The binder, a nanobody, covers a surface of helices and an adjoining loop on a gene transfer agent family protein from Asticcacaulis. Binding effects and structures here come from model predictions, and none is an experimental finding.

Target sequence: MTIKARGGDFVTIDGGKHAVLLTLRGLAAVEDESGFNGVDEIAVAVLNAHVKTFNRLLVECLVDGGLEREAATVLNVSSAEFQAAFQVVKTLVMQLFPKKAGAGGGEKVRKTPGATSGPTG

Starting nanobody: EVQLVESGGGLVQTGGSLRLSCTASGSISSFKFMGWYRQVPGTQYELVAGILKSGSTIYEDSVKGRFTISRDNAKNTLYLQMNSLKPEDTGMYYCAGSKLLFTLGSWGQGTQVTVSS

Modelled complex:
Amino acid sequence: MTIKARGGDFVTIDGGKHAVLLTLRGLAAVEDESGFNGVDEIAVAVLNAHVKTFNRLLVECLVDGGLEREAATVLNVSSAEFQAAFQVVKTLVMQLFPKKAGAGGGEKVRKTPGATSGPTG
Amino acid sequence: EVQLVESGGGLVQTGGSLRLSCTASGSISSFKFMGWYRQVPGTQYELVAGILKSGSTIYEDSVKGRFTISRDNAKNTLYLQMNSLKPEDTGMYYCAGSKLLFTLGSWGQGTQVTVSS
């Protein structure tokens, strides 16, 4: 099962491409290590670029993506790599927010089908 | 189930301001998350601004510094103050609330915001 099929993505850190996967396990691990009271507060902190919370969540996402924990904790993220990695994780975190019923999956753009009332012959 | 109704949309010129309101049919105090979403026809809904029960807020990058979200639990109302409006802010704006992330939320019917050049 590919990382994309599991709802994950990839980041580039220290020149290496790494799988990331956002899970309830990872969110719970960040919750346990932080002063945040709930997954929703963690999500908002990450989206607001709270660097400490982002780094903790990135480590958990890398581990769930298959990287050994020790390696995940010592990865060196340059400022350029940080921005790209942040955008990837931000996209994953945005999927935690409410969705409207009946919204199509997967597509970014959807056109409304034309209403037709055909004549009968 | 709590019903949400948006108001305050309209036509405004670039640089103008609008204040959107979202009034609930019941208490919003149980919503851990409330937010404003917008959609341009043929696109996905995007979160414009969100607010947690704790008061923590989040804004889409393109609206930071221009829009302000607030909630008044006593009045069961969510607000969006929109300043320095740009044509790209044009869209249908929806109010949504939920008790938990990962769930379908309660959604309003939307209010149209149109920003002319």
């Amino acid at each position: 099962m590919t990382i994309k099929a599991r709802g994950g993505d990839f980041v580039t850190i220290d020149g290496g491409k790494h799988a990331v996967l956002l899970t309830l396990r990872g969110l719970a691990a960040v919750e346990d290590e932080s002063g945040f009271n709930g997954v929703d507060e963690i999500a908002v902190a990450v989206l607001n670029a709270h660097v400490k919370t982002f780094n903790r969540l990135l480590v958990e996402c890398l581990v769930d993506g298959g990287l050994e924990r020790e390696a995940a904790t010592v990865l060196n993220v340059s400022s350029a790599e940080f921005q790209a990695a942040f955008q990837v994780v931000k996209t994953l975190v945005m999927q935690l927010f409410p969705k409207k019923a009946g919204a199509g999956g997967g597509e970014k753009v959807r056109k409304t089908p034309g209403a037709t009332s055909g004549p009968t012959g | 189930e709590v019903q949400l109704v948006e108001s305050g949309g309209g036509l405004v010129q670039t640089g103008g301001s609008l204040r959107l309101s979202c009034t609930a049919s019941g208490s919003i105090s149980s919503f851990k998350f409330m937010g404003w979403y917008r959609q341009v026809p043929g696109t996905q809904y995007e979160l414009v601004a969100g607010i947690l029960k704790s008061g923590s807020t989040i804004y889409e990058d393109s609206v930071k510094g221009r829009f302000t979200i607030s909630r008044d639990n006593a009045k069961n109302t969510l607000y969006l103050q929109m300043n320095s409006l740009k044509p790209e802010d044009t869209g249908m704006y929806y109010c949504a609330g939920s008790k938990l992330l990962f769930t379908l939320g309660s959604w309003g019917q939307g209010t149209q915001v149109t920003v002319s050049s």

Numbering runs sequentially along each chain. Initially, CDR2 lies against target D40, E41, V44, L47 and N48, while CDR1, CDR3 and the framework meet the target stretch from M94 to A101. Each candidate mutates the parent, the best design so far.

L104->E, in CDR3, makes the nanobody more likely to bind, by the model. The leucine rests against target K99 and A101, whereas the glutamate only grazes target P98. As the pose shifts, binder W107 gains target P98 and binder D61 loses its salt bridge to target K90. An acid may suit this lysine-rich loop, though no new salt bridge appears. E104 is carried forward.

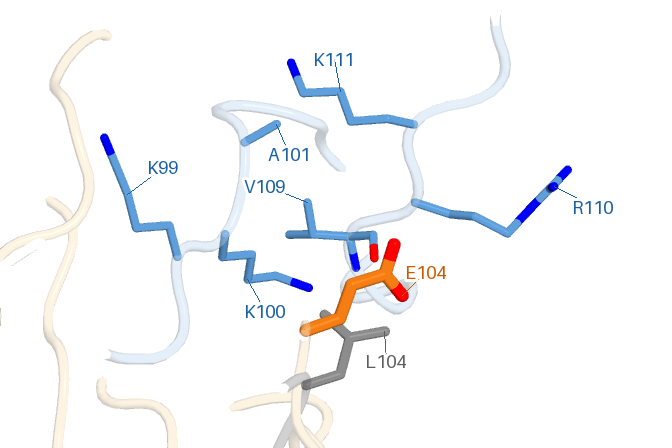
L104->E near target K99, K100 and A101, with the old side chain gray, the new one orange and target residues blue. Only one of the repeated predictions is pictured each time, with dashes for its possible hydrogen bonds; the text follows the consensus of the predictions, so the two can differ.

With K99->P in the binder's CDR3, the predicted chance of binding is about the same. Neither residue holds a steady target contact. Binder L47 and I58 gain target F97 and binder L101 loses target V39, among rearrangements that bring no net benefit. The parent stays.

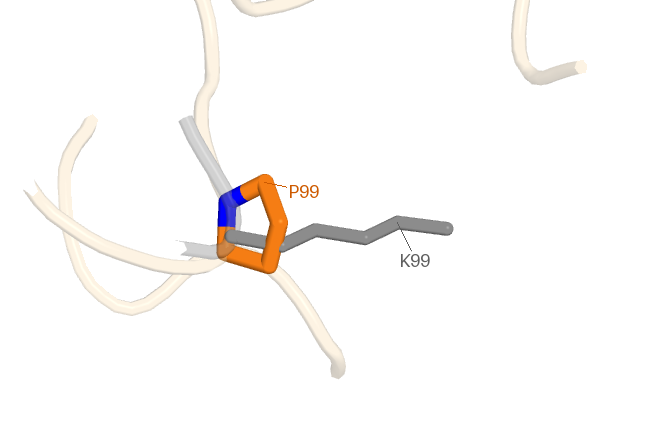
Binder K99->P, with no target residue close enough to draw.

The CDR2 mutation L52->Y leaves the candidate far less likely to bind, by the model. The leucine fits against target D40, E41 and V44, and with tyrosine there is no reliable placement of the binder. The ring is plausibly too bulky for this spot.

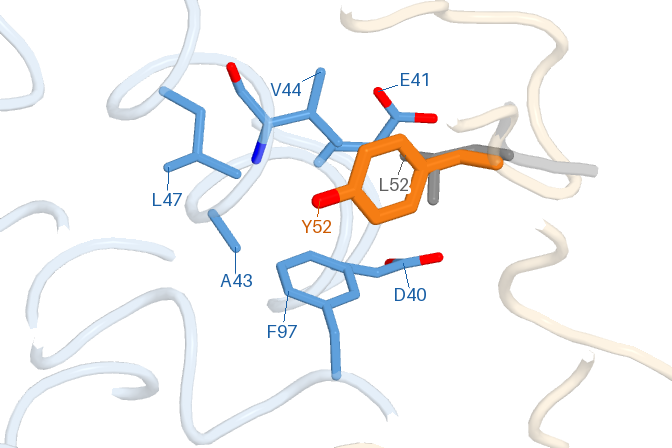
L52->Y laid onto the parent's pose, near target D40, E41 and V44.

Pairing F33->Y in CDR1 with L52->Y also makes predicted binding far less likely. In the parent, F33 lies against target F97 and P98, but this candidate has no dependable pose. Since L52->Y does as much alone, the effect of the added hydroxyl at 33 is unknown.

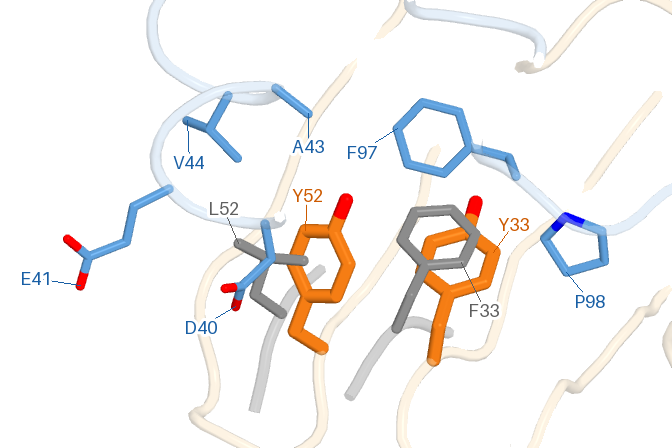
F33->Y and L52->Y with target D40, E41, V44, F97 and P98.

F102->R and G105->A, both in CDR3, give a candidate the model finds more likely to bind. Arginine preserves the phenylalanine's packing and backbone hydrogen bond with target L96. Alanine's methyl reaches target P98, where glycine has no steady contact. That added packing may help, but the pair does not separate the two effects. Both mutations enter the parent.

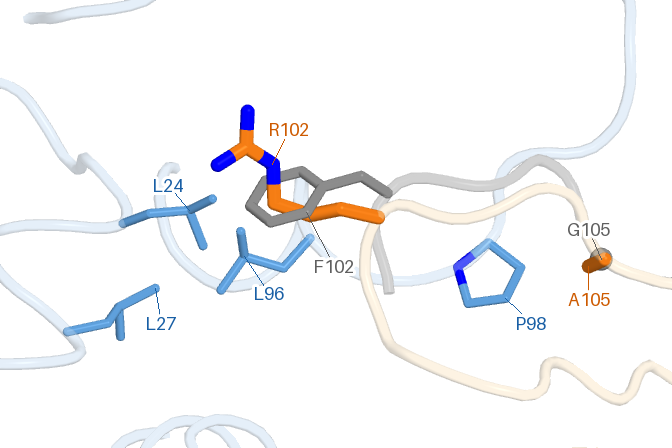
F102->R and G105->A near target L24, L96 and P98.

After L52->D, binding is far less likely, by the model. Aspartate retains only target V44 of the leucine's three partners. Binder K32 loses its salt bridge to target D40, and binder S54 and S56 lose their hydrogen bonds to target E41. A carboxylate beside two target acids probably repels them and unsettles the surrounding contacts.

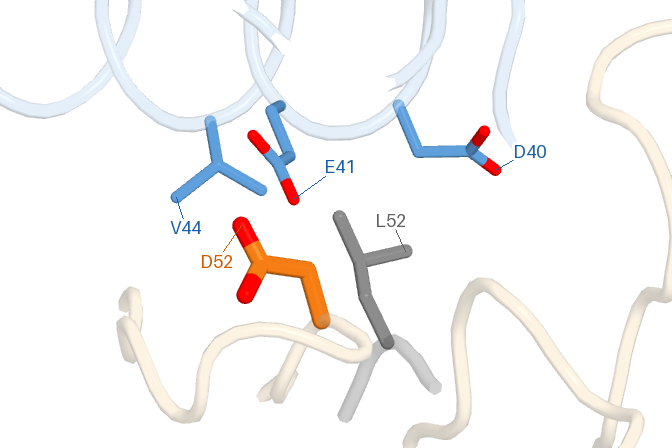
L52->D beside target D40, E41 and V44.

R102->L leaves the modelled likelihood of binding essentially unchanged. Leucine makes the same packing and backbone hydrogen bond with target L96, suggesting that the positive charge is dispensable. The parent keeps R102.

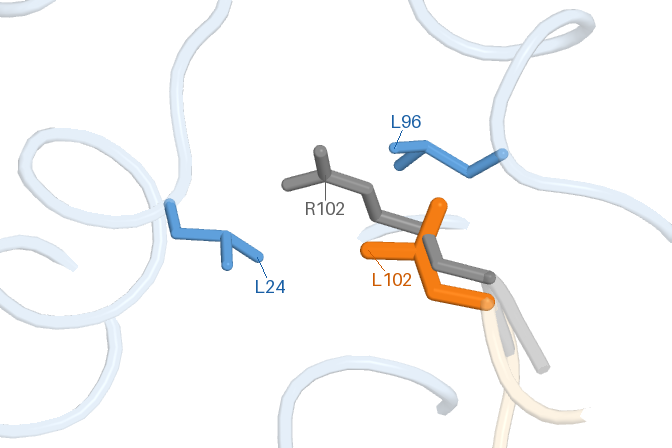
R102->L beside target L24 and L96.

A candidate carrying F33->G and the CDR3 mutation L101->T is far less likely to bind, by the model. In the parent, F33 covers target F97 and P98, and L101 meets target D40, L96 and F97. With both shortened, no trustworthy pose emerges. Lost nonpolar cover around target F97 is a likely cause, though neither mutation can be singled out.

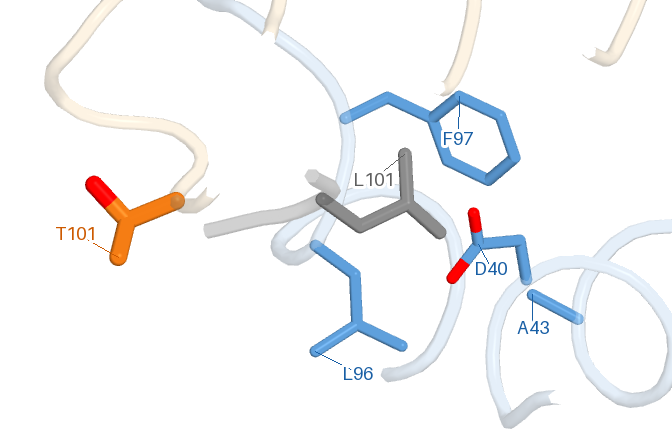
L101->T laid onto the parent's pose, near target D40, L96 and F97.

In CDR2, T57->S makes predicted binding neither more nor less likely. Both residues hydrogen-bond to target N48 through their backbone, which needs no methyl group. The salt bridge from binder K32 to target D40 disappears without evident cost. T57 remains.

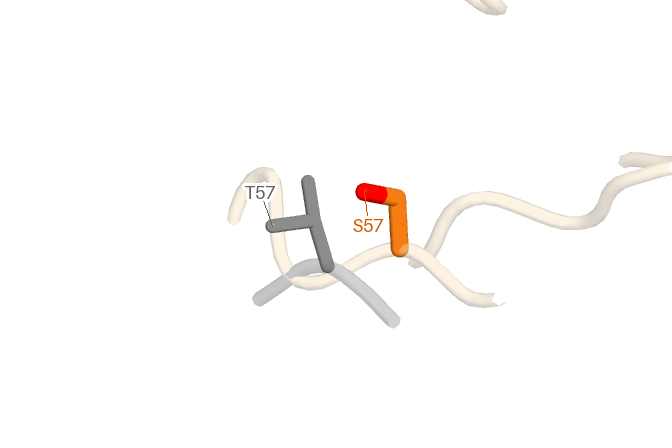
T57->S, with no target residue near enough to show.

The model rates L52->S together with R102->S far less likely to bind. S52 trades the leucine's packing for a hydrogen bond to target E41, while S102 keeps both contacts with target L96. The binder's K32 salt bridge and S56 hydrogen bond are lost. Position 52 is the likelier culprit, given its other substitutions, but this pair cannot prove it.

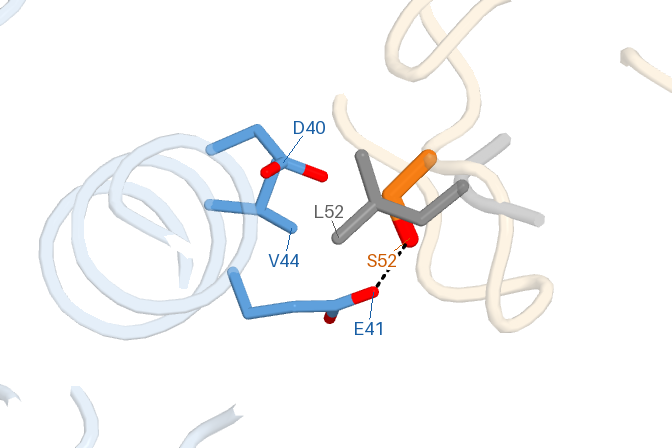
L52->S beside target D40, E41 and V44.

R102->K is about as likely to bind as the parent, by the model. Lysine also lies against target L96 and preserves the backbone hydrogen bond. Binder K32 again loses its salt bridge with little consequence, and the parent stands.

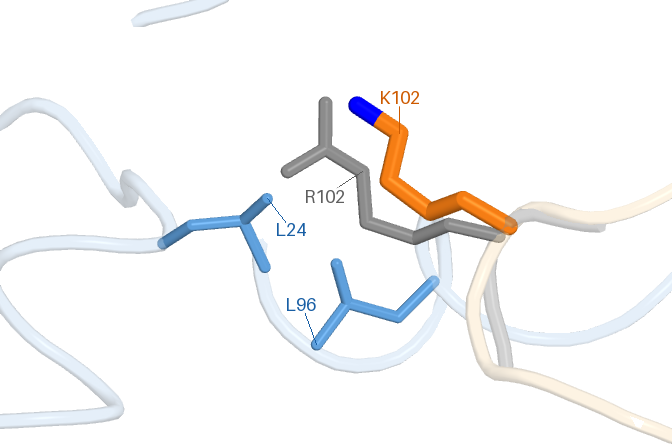
R102->K next to target L24 and L96.

With K32->N in CDR1, the model makes binding more likely. The lysine's packing and salt bridge with target D40 give way to a hydrogen bond, and the backbone of binder L101 gains its own hydrogen bond to D40. The shorter amide may let CDR3 settle closer to this acid. N32 joins the parent.

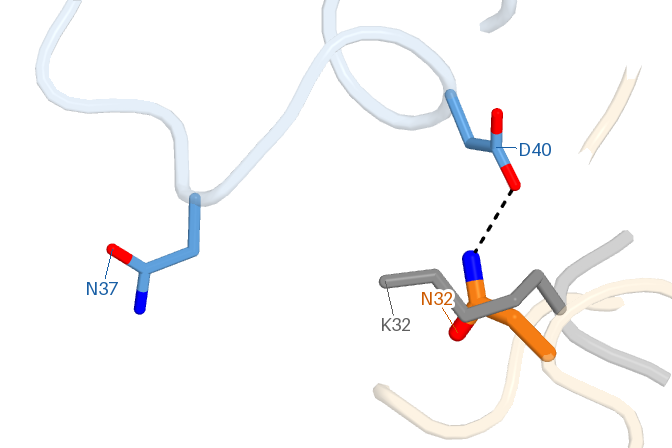
K32->N near target N37 and D40.

L100->N, in CDR3, barely moves the predicted likelihood of binding. Leucine leans on target D40 and asparagine only brushes it, so this packing seems to contribute little. L100 stays.

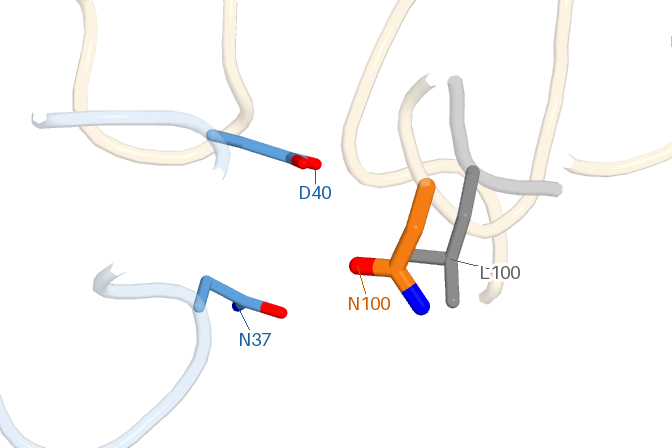
L100->N near target N37 and D40.

On the parent carrying N32, R102->L is about equally likely to bind, by the model. Here arginine touches target L24 and L96 and makes the backbone hydrogen bond to L96. Leucine keeps only the L96 packing, so even that hydrogen bond appears expendable. R102 is retained.

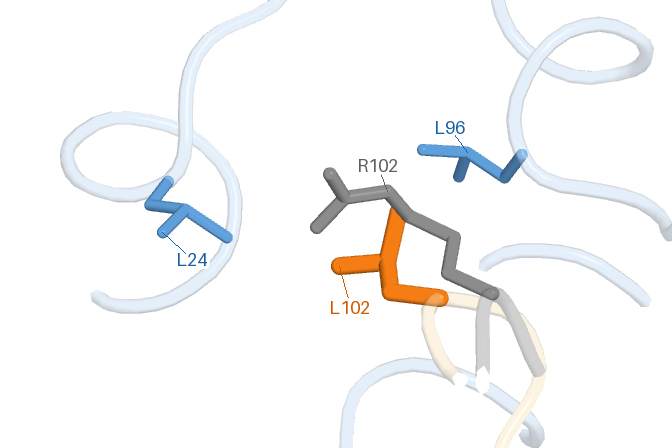
R102->L in the N32 parent, with target L24 and L96.

Combining L100->G and A105->G leaves the computed prospect of binding much as it is. The glycines scarcely reach target D40 and P98, respectively, and binder Y37 stops packing against P98. This argues against the methyl at 105 being essential, although the two mutations could offset each other. The parent is unchanged.

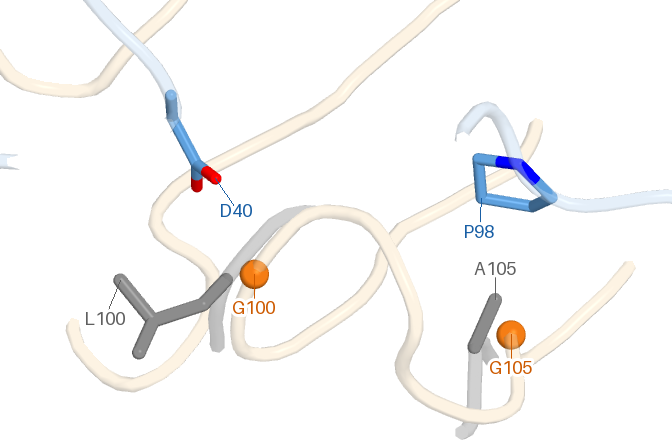
L100->G and A105->G with target D40 and P98.

L101->N produces a candidate less likely to bind, by the model. Leucine packs against target D40, L96 and F97 and hydrogen-bonds to D40 through its backbone, while asparagine holds no steady contact. Binder L47 also loses target F97, and binder R102 loses its backbone bond to target L96. A polar amide seems a poor substitute for a leucine bridging the target's helix and nonpolar patch.

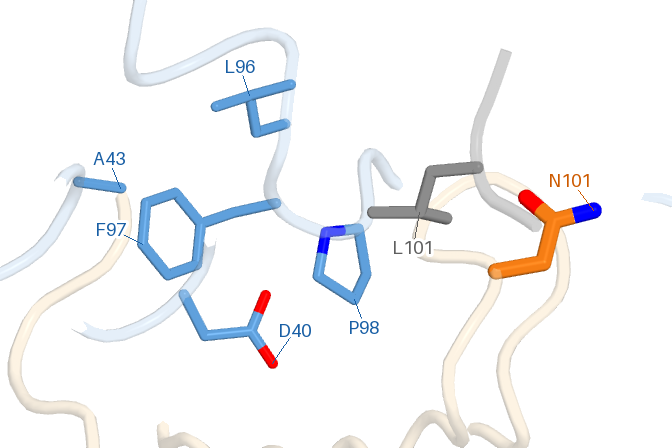
L101->N among target D40, A43, L96, F97 and P98.

The best design overall carries K32->N, F102->R, L104->E and G105->A. By the model, it is far more likely to bind than the starting nanobody, and its interface is predicted with confidence.

Final nanobody: EVQLVESGGGLVQTGGSLRLSCTASGSISSFNFMGWYRQVPGTQYELVAGILKSGSTIYEDSVKGRFTISRDNAKNTLYLQMNSLKPEDTGMYYCAGSKLLRTEASWGQGTQVTVSS

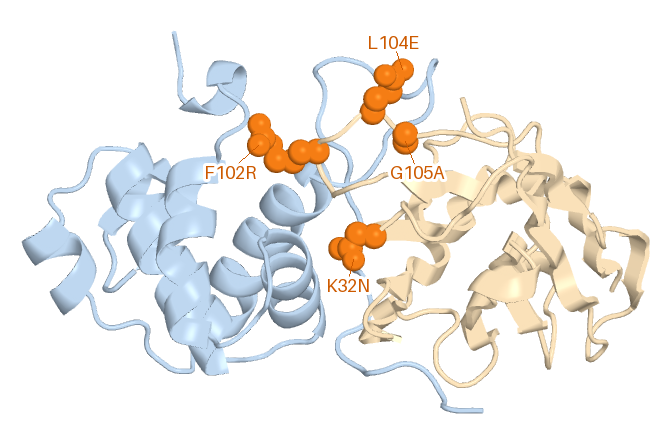
The whole final complex, with the target pale blue, the binder pale orange and side chains that differ from the start as orange spheres.

Against this target, the predictions favor leucine at binder 52, against target D40, E41 and V44, and at binder 101, against target D40, L96 and F97. Binder F33 covers target F97 and P98, although its separate contribution is untested. Around this core, binder S54 and S56 hydrogen-bond to target E41, while framework Y37, Y45, L47 and W107 line the target's M94 to A103 stretch.

The predictions also prefer asparagine to lysine at binder 32, beside target D40, and glutamate to leucine at binder 104, near the basic loop. Binder positions 57, 99, 100 and 102 tolerate some variety. They disfavor a bulky ring or an acid at 52, probably a small polar residue there too, asparagine at 101, and shrinking 33 and 101 together.